Redesigning a nanobody against arsenate reductase

The target is arsenate reductase from a Rhodospirillaceae bacterium, and the binder is a nanobody.

Target sequence: MIYMYGLKNCDSCRKAIKWLSTESIPLMFHDFSTQGLDPKKLDGWLIKTDWNVLLNRRSMTWRKIQDLKKQDLNKARARDLMLAHFNLIKRPVFEIQKKVLIGATLDIFNMIEKLNRR

Starting nanobody, numbered, like the target, sequentially along the chain: QVQLVESGGGLVQAGDSLRLSCAASGRTSSINDMAWFRQAPGKEREFVAAIFEGLGVTYYADSVRGRFTISKDNAKNTVNLRMNSLKSEDTAIYYCAASTRKLLVITHSESYFNYWGQGTQVTVSS

Structure prediction before any mutation:
Amino acid sequence: MIYMYGLKNCDSCRKAIKWLSTESIPLMFHDFSTQGLDPKKLDGWLIKTDWNVLLNRRSMTWRKIQDLKKQDLNKARARDLMLAHFNLIKRPVFEIQKKVLIGATLDIFNMIEKLNRR
Amino acid sequence: QVQLVESGGGLVQAGDSLRLSCAASGRTSSINDMAWFRQAPGKEREFVAAIFEGLGVTYYADSVRGRFTISKDNAKNTVNLRMNSLKSEDTAIYYCAASTRKLLVITHSESYFNYWGQGTQVTVSS
Repeated sequence: MIYMYGLKNCDSCRKAIKWLSTESIPLMFHDFSTQGLDPKKLDGWLIKTDWNVLLNRRSMTWRKIQDLKKQDLNKARARDLMLAHFNLIKRPVFEIQKKVLIGATLDIFNMIEKLNRR
Repeated sequence: QVQLVESGGGLVQAGDSLRLSCAASGRTSSINDMAWFRQAPGKEREFVAAIFEGLGVTYYADSVRGRFTISKDNAKNTVNLRMNSLKSEDTAIYYCAASTRKLLVITHSESYFNYWGQGTQVTVSS
């Protein structure tokens, strides 16, 4: 089972959902806005990937955060920001076969297809 | 308390088109997703197509992709299956199924669907 995390109405998430449906690949989707973000889940992702990779600096939410709160970021501060503002998490996040993949790119889709066939 | 009634089955020739309908009644507001399954003689029941309303997608088995189209009439709580370019291997009893589980999923698992119709026979002669 592929688990996908994000926001159902986000363009990247819609792209991935459409691709998975077209490729006949089952999924379970977790929408942060309606189902929340489990801190244990985020901590698991931060073990498997770097916080710099997971942090979404291109969102309007990022631009609205005060500069003092963005200074001297580390894993712990980035984690606290992402828990407070789930829009700061890059989307979608895939969990497949204990791997964590981030984004709705051709490289990510190719990896998912290869893993789903195994 | 959901009831599903299929209609539109029959005998057709290979290459023909046929449209199945599934009317839902009872507590239809509780329905989240609807699907078609089929069972050919001597085979296990298999997934055909579904509408997953929570994710806003349609989903097809590989064997029917490009030939079958699932659609929903929201006003009538009816799900249709338009079957084009029918083949003898499409001969089966076709079942309408519904889920009230309210999950954001794409799945072809029978266990996800907790309400089932009686089935309608489709026979494709060569």

Every structure and effect described here was computed, by comparing how a structure prediction model scored each interface, and none was measured.

The G54E/L55F/V105R variant of the binder was predicted to engage the target far less strongly than the starting design did, so the starting design remained the working design. In CDR2, the backbone of Gly54 had hydrogen-bonded to the target's Lys8, and Leu55 had packed against Lys8, Ile17 and Phe29. Val105, in CDR3, had covered the target's Met28. The mutant had no dependable modelled pose, so its contacts cannot explain the drop, nor can the three mutations be told apart.

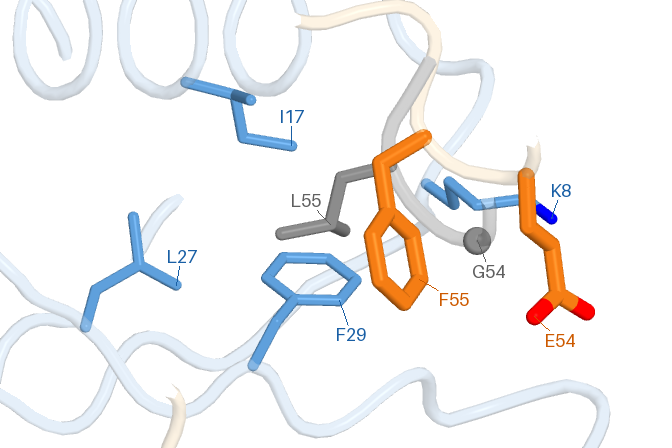
Close-up of G54E and L55F, laid onto the earlier design's pose, with old side chains in gray, new ones in orange and the target's Lys8, Ile17, Leu27 and Phe29 in blue. Only one of the repeated predictions is pictured each time, with dashes for its possible hydrogen bonds; the text follows the consensus of the predictions, so the two can differ.

Under G54L/Y59D/I106V, predicted binding to the target was far worse, and the mutant was dropped. Tyr59, in CDR2, had packed on the target's Ser21 and Ser24, and its side chain had hydrogen-bonded to the backbone of Ser24. Ile106, in CDR3, had packed on Ser21, Pro26 and Leu27 while pairing with Leu27 backbone to backbone. No reliable pose emerged for the mutant. Aspartate brings a charge and no aromatic ring, which may have suited position 59 badly, but the other two mutations could also have contributed.

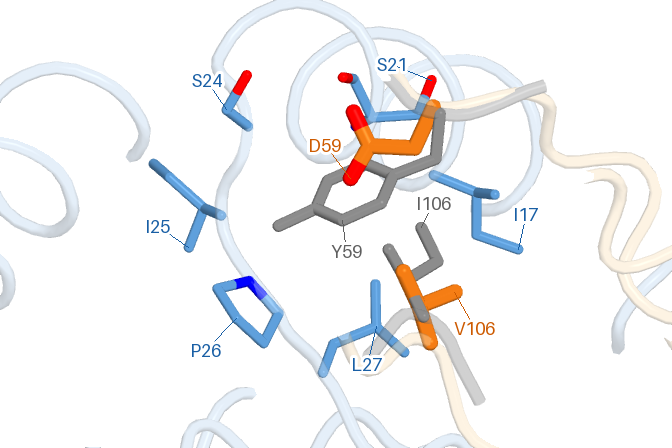
Close-up of Y59D and I106V, laid onto the earlier design's pose, with the target's Ile17, Ser21, Ser24, Ile25, Pro26 and Leu27.

With L55F/L103E/V105R introduced into the binder, binding to the target was expected to improve, and all three mutations were carried into a new working design. Phe55 kept the contacts of Leu55 with the target's Lys8, Ile17 and Phe29, and Arg105 still packed on Met28. Residue 103, in CDR3, only grazed Met28 before and after. Elsewhere Tyr59 gained Ile25, while Asp62 lost its hydrogen bond to Ser24 and Ile106 lost its packing on Ser21 and Pro26. The larger aromatic ring at 55 may fill its site better, though the contact list alone does not account for the gain.

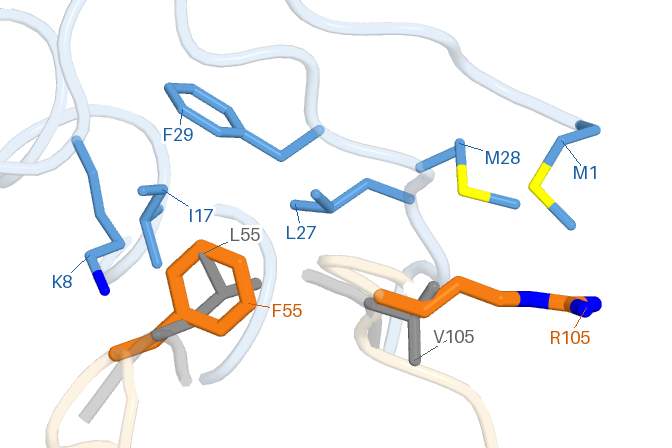
Close-up of L55F and V105R, with the target's Met1, Lys8, Ile17, Leu27, Met28 and Phe29.

The Y59A/L104I variant was predicted to engage the target far less strongly than the working design did, and it was not kept. Tyr59 now touched the target's Ser21, Ser24 and Ile25, and Leu104, in CDR3, packed on Phe29 while pairing with its backbone. The mutant's pose could not be trusted. Alanine is much smaller than tyrosine and would be expected to leave part of the Ser21–Ile25 surface uncovered, but the change at 104 was not tested separately.

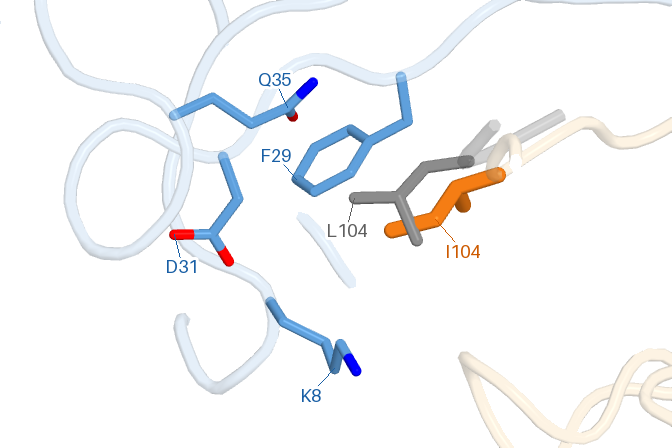
Close-up of L104I, with the target's Lys8, Phe29, Asp31 and Gln35.

Under F55I/T107A, predicted binding was far worse, so the working design stood. Phe55 had packed on the target's Lys8, Ile17 and Phe29, whereas Thr107, in CDR3, had made only slight contact with Pro26. The model offered no firm pose for the pair. Losing the aromatic ring at 55 is a plausible cause, given how little Thr107 contributed, but the two mutations were made together.

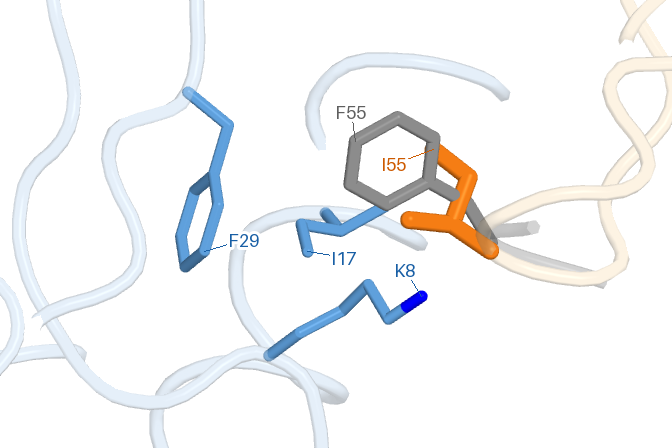
Close-up of F55I, laid onto the earlier design's pose, with the target's Lys8, Ile17 and Phe29.

With F55R/Y59N/L104F introduced, binding to the target was expected to weaken greatly, and none of the three was retained. They replaced the ring over the target's Lys8, Ile17 and Phe29, the tyrosine against Ser21, Ser24 and Ile25, and the leucine on Phe29. The new contacts were too uncertain to read. Arginine at 55 would set a positive charge near the positively charged Lys8, an unfavorable pairing that may have contributed.

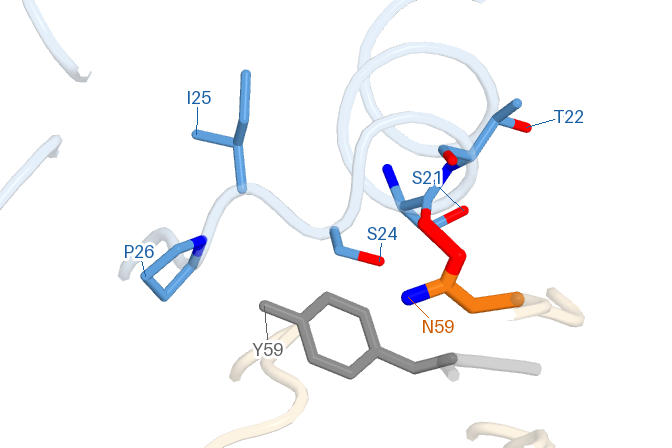
Close-up of Y59N, with the target's Ser21, Thr22, Ser24, Ile25 and Pro26.

The Y59F/E103P/R105T variant was predicted to engage the target far less strongly than the working design did, and was discarded. Phe59 would keep the ring of Tyr59 but not its hydrogen bond to the Ser24 backbone. Glu103 had been at the edge of Met28 and Arg105 had packed on it. With no settled pose, the loss cannot be assigned; proline's rigidity in CDR3 is one possible reason.

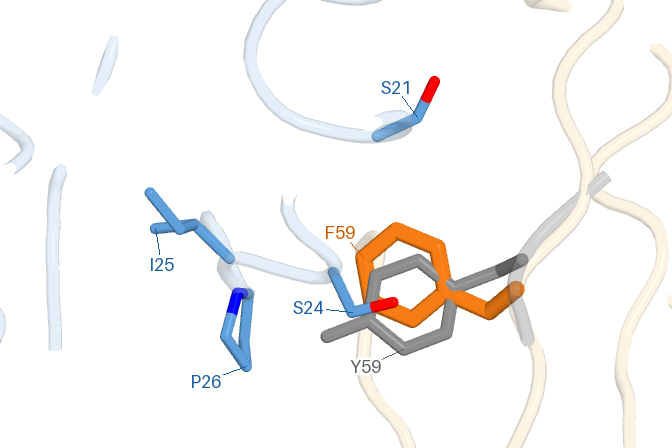
Close-up of Y59F, with the target's Ser21, Ser24, Ile25 and Pro26.

Under R101S/R105P, predicted binding was worse, though not drastically so, and the working design was unchanged. Residue 101, in CDR3, had no lasting contact with the target as either arginine or serine. Pro105 still packed on the target's Met28, as Arg105 had. Proline is shorter and stiffer than arginine, so it may have covered that methionine less well, but the listed contacts do not show a difference.

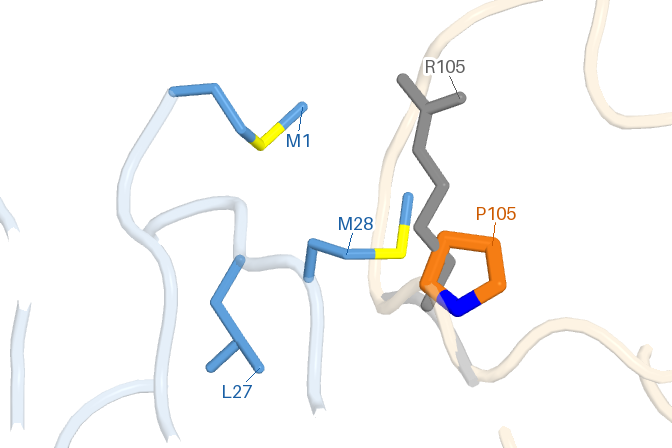
Close-up of R105P, with the target's Met1, Leu27 and Met28.

With Y59L/L104S/R105A introduced into the binder, binding was expected to weaken greatly, and the mutant went no further. This time the pose was clear. Leu59 still packed on the target's Ser21 and Ser24 but lost Ile25 and the hydrogen bond to the Ser24 backbone. Ser104 kept both its packing on Phe29 and the backbone pairing, Ala105 stayed on Met28, and Val57 gained Ile17. All three new side chains are smaller, so the likely cost was reduced nonpolar coverage, shared among them in unknown proportion.

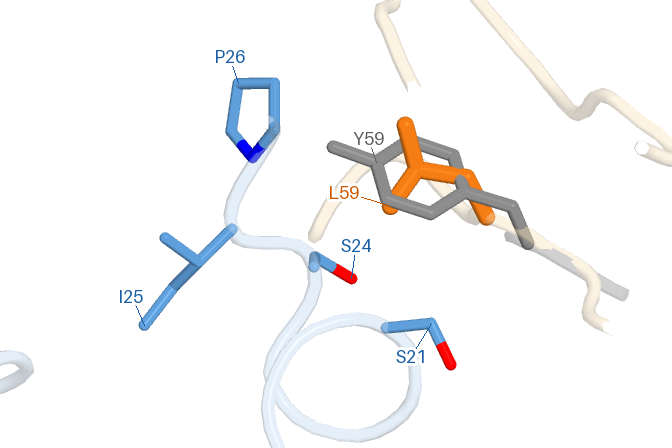
Close-up of Y59L, with the target's Ser21, Ser24, Ile25 and Pro26.

The G54S/E103Y/I106P variant was predicted to engage the target far less strongly than the working design did, and was rejected. Gly54 had offered its backbone to the target's Lys8, Glu103 had skimmed Met28, and Ile106 had packed on Leu27 and paired with its backbone. The mutant's placement was unreliable. Proline can form fewer backbone hydrogen bonds than isoleucine, which may have disturbed the pairing with Leu27, although the companion mutations leave this unproven.

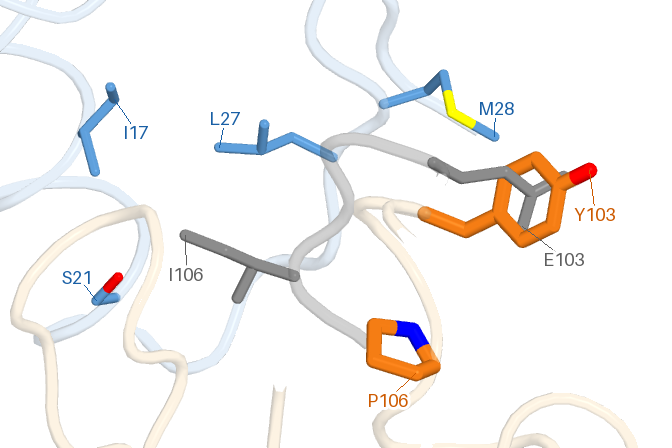
Close-up of E103Y and I106P, laid onto the earlier design's pose, with the target's Ile17, Ser21, Leu27 and Met28.

Under L104M, a single mutation, predicted binding was essentially unaffected, and leucine was kept. Met104 held the backbone pairing with the target's Phe29 and the packing on it, and also reached Lys8 and Asp31. Methionine is similarly nonpolar and more flexible, which may be why it was tolerated; the added contacts brought no predicted advantage.

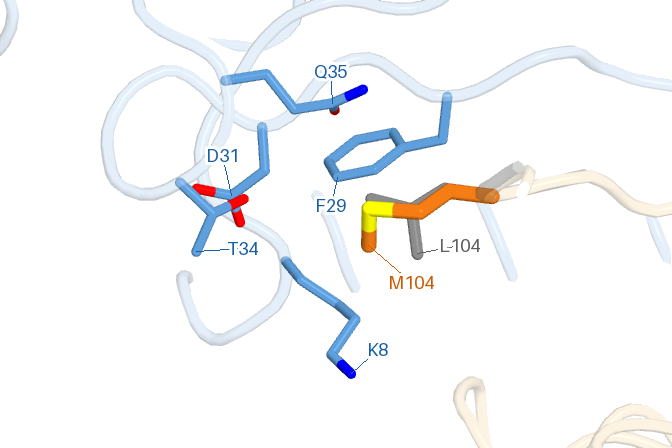
Close-up of L104M, with the target's Lys8, Phe29, Asp31, Thr34 and Gln35.

With G54E/Y59F introduced, binding to the target was expected to improve, and both mutations entered the working design. Glu54 kept the backbone hydrogen bond to the target's Lys8 and added a salt bridge, a natural match of opposite charges. Phe59 gave up the hydrogen bond to the Ser24 backbone but held Ser21, Ser24 and Ile25 and gained Pro26. Leu104 also picked up Lys8. The two mutations' shares of the gain cannot be separated.

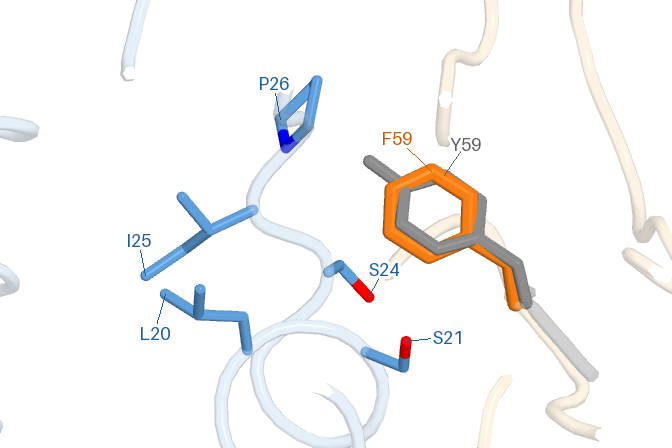
Close-up of Y59F, with the target's Leu20, Ser21, Ser24, Ile25 and Pro26.

The V57I/F59S/L104Y variant was predicted to engage the target far less strongly than the working design did, and was abandoned. Val57, in CDR2, had packed on the target's Ser21, Phe59 had covered Ser21 through Pro26, and Leu104 had sat on Lys8 and Phe29. No trustworthy pose was available. Serine is small and polar, a likely poor substitute for the phenylalanine, but the other two mutations may also have done harm.

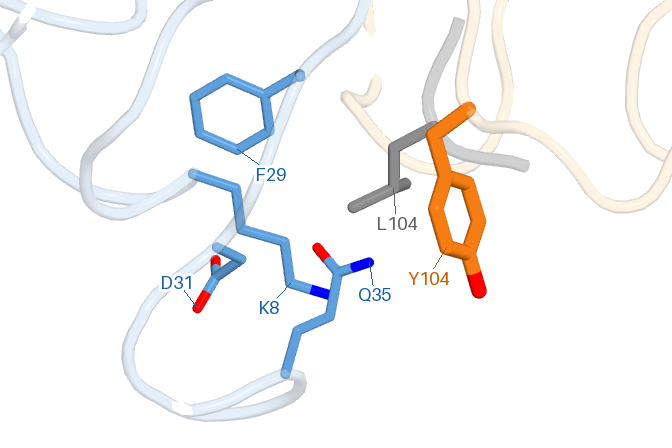
Close-up of L104Y, with the target's Lys8, Phe29, Asp31 and Gln35.

Under V57W/F59S, predicted binding was far worse, and neither mutation was adopted. Tryptophan is much bulkier than the valine that had rested on the target's Ser21, while serine again removed the ring from 59. The pose was too doubtful to show which change mattered more; crowding at 57 and lost packing at 59 are both plausible.

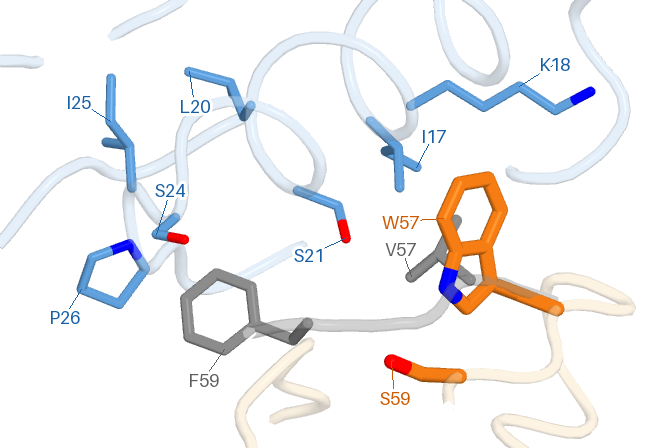
Close-up of V57W and F59S, with the target's Ile17, Lys18, Leu20, Ser21, Ser24, Ile25 and Pro26.

With R101S alone introduced into the binder, binding to the target was expected to improve, and the serine became part of the working design. Neither Arg101 nor Ser101 made a steady contact with the target, so the contacts do not explain the gain. It does suggest that serine was not the problem when it was paired with R105P, although the background had since changed.

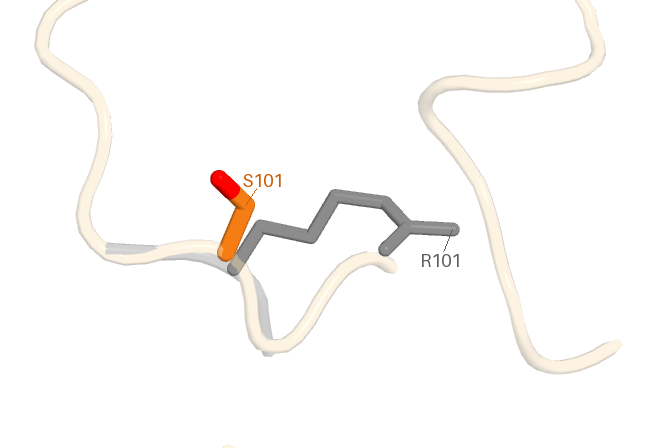
Close-up of R101S, with no target residue near enough to be drawn.

The F55W/T58I variant was predicted to engage the target less strongly than the working design did, and was not taken up. Trp55 still packed on the target's Lys8, Ile17 and Phe29, and residue 58, in CDR2, remained at the fringe of Ser21. However, Glu54 lost its backbone hydrogen bond to Lys8, and Leu104 lost its packing there. Tryptophan's greater bulk may have shifted these neighbors, though T58I cannot be excluded.

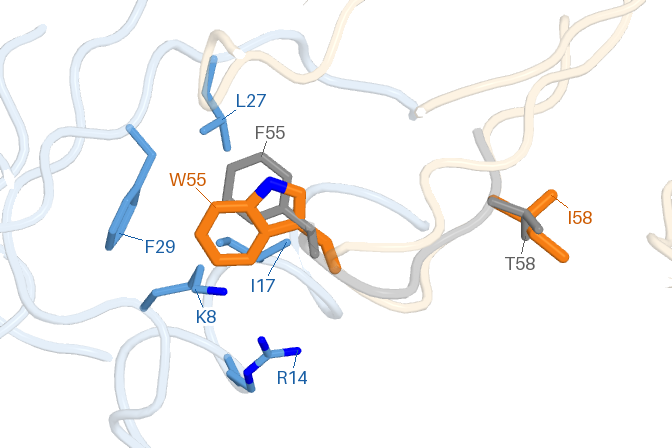
Close-up of F55W and T58I, with the target's Lys8, Arg14, Ile17, Leu27 and Phe29.

The best design overall was therefore the working design completed by R101S. It carries G54E, L55F, Y59F, R101S, L103E and V105R, and its predicted binding was far better than that of the starting nanobody.

Final nanobody: QVQLVESGGGLVQAGDSLRLSCAASGRTSSINDMAWFRQAPGKEREFVAAIFEEFGVTFYADSVRGRFTISKDNAKNTVNLRMNSLKSEDTAIYYCAASTSKELRITHSESYFNYWGQGTQVTVSS

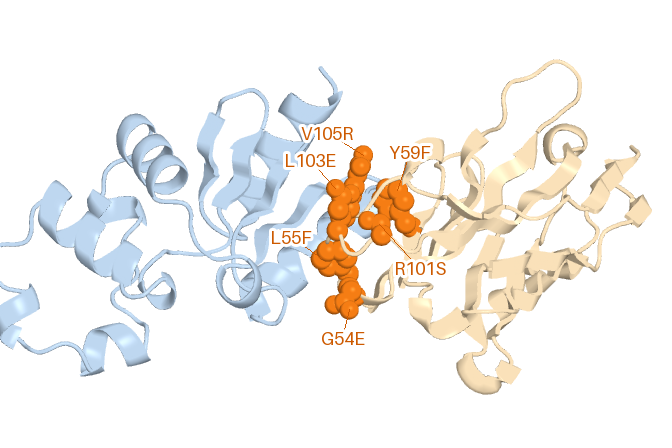
The whole final complex, with the target in pale blue, the binder in pale orange and the side chains that differ from the start as orange spheres.

For this target, the predictions favor a mostly nonpolar binder surface with one well-placed negative charge. At position 59, an aromatic side chain looks best: phenylalanine covers the target's Ser21, Ser24, Ile25 and Pro26, and every mutant with aspartate, alanine, asparagine, leucine or serine there fared far worse, always alongside other mutations. Position 55 favors phenylalanine against Lys8, Ile17 and Phe29; mutants with isoleucine, arginine or tryptophan there all lost ground, again in combination. Position 104 wants a flexible nonpolar side chain on Phe29, with leucine and methionine about equal.

Glutamate at 54 can pair with the target's Lys8, but context matters: it appeared in a failed combination before it appeared in a successful one. Arginine at 105 was part of an improvement, and the mutants replacing it with threonine, proline or alanine were all weaker. Isoleucine at 106 is the safe choice for keeping the backbone pairing with Leu27, and valine at 57 for resting on Ser21. Serine at 101 helped on its own for reasons the contacts do not reveal. The changes best avoided are small or polar residues at 59, a positive charge at 55 and proline in the CDR3 stretch that lies along Leu27 and Met28. Tyr60, Arg65 and His108 also touch the target but were never varied, so the predictions favor leaving them alone without showing how much they matter.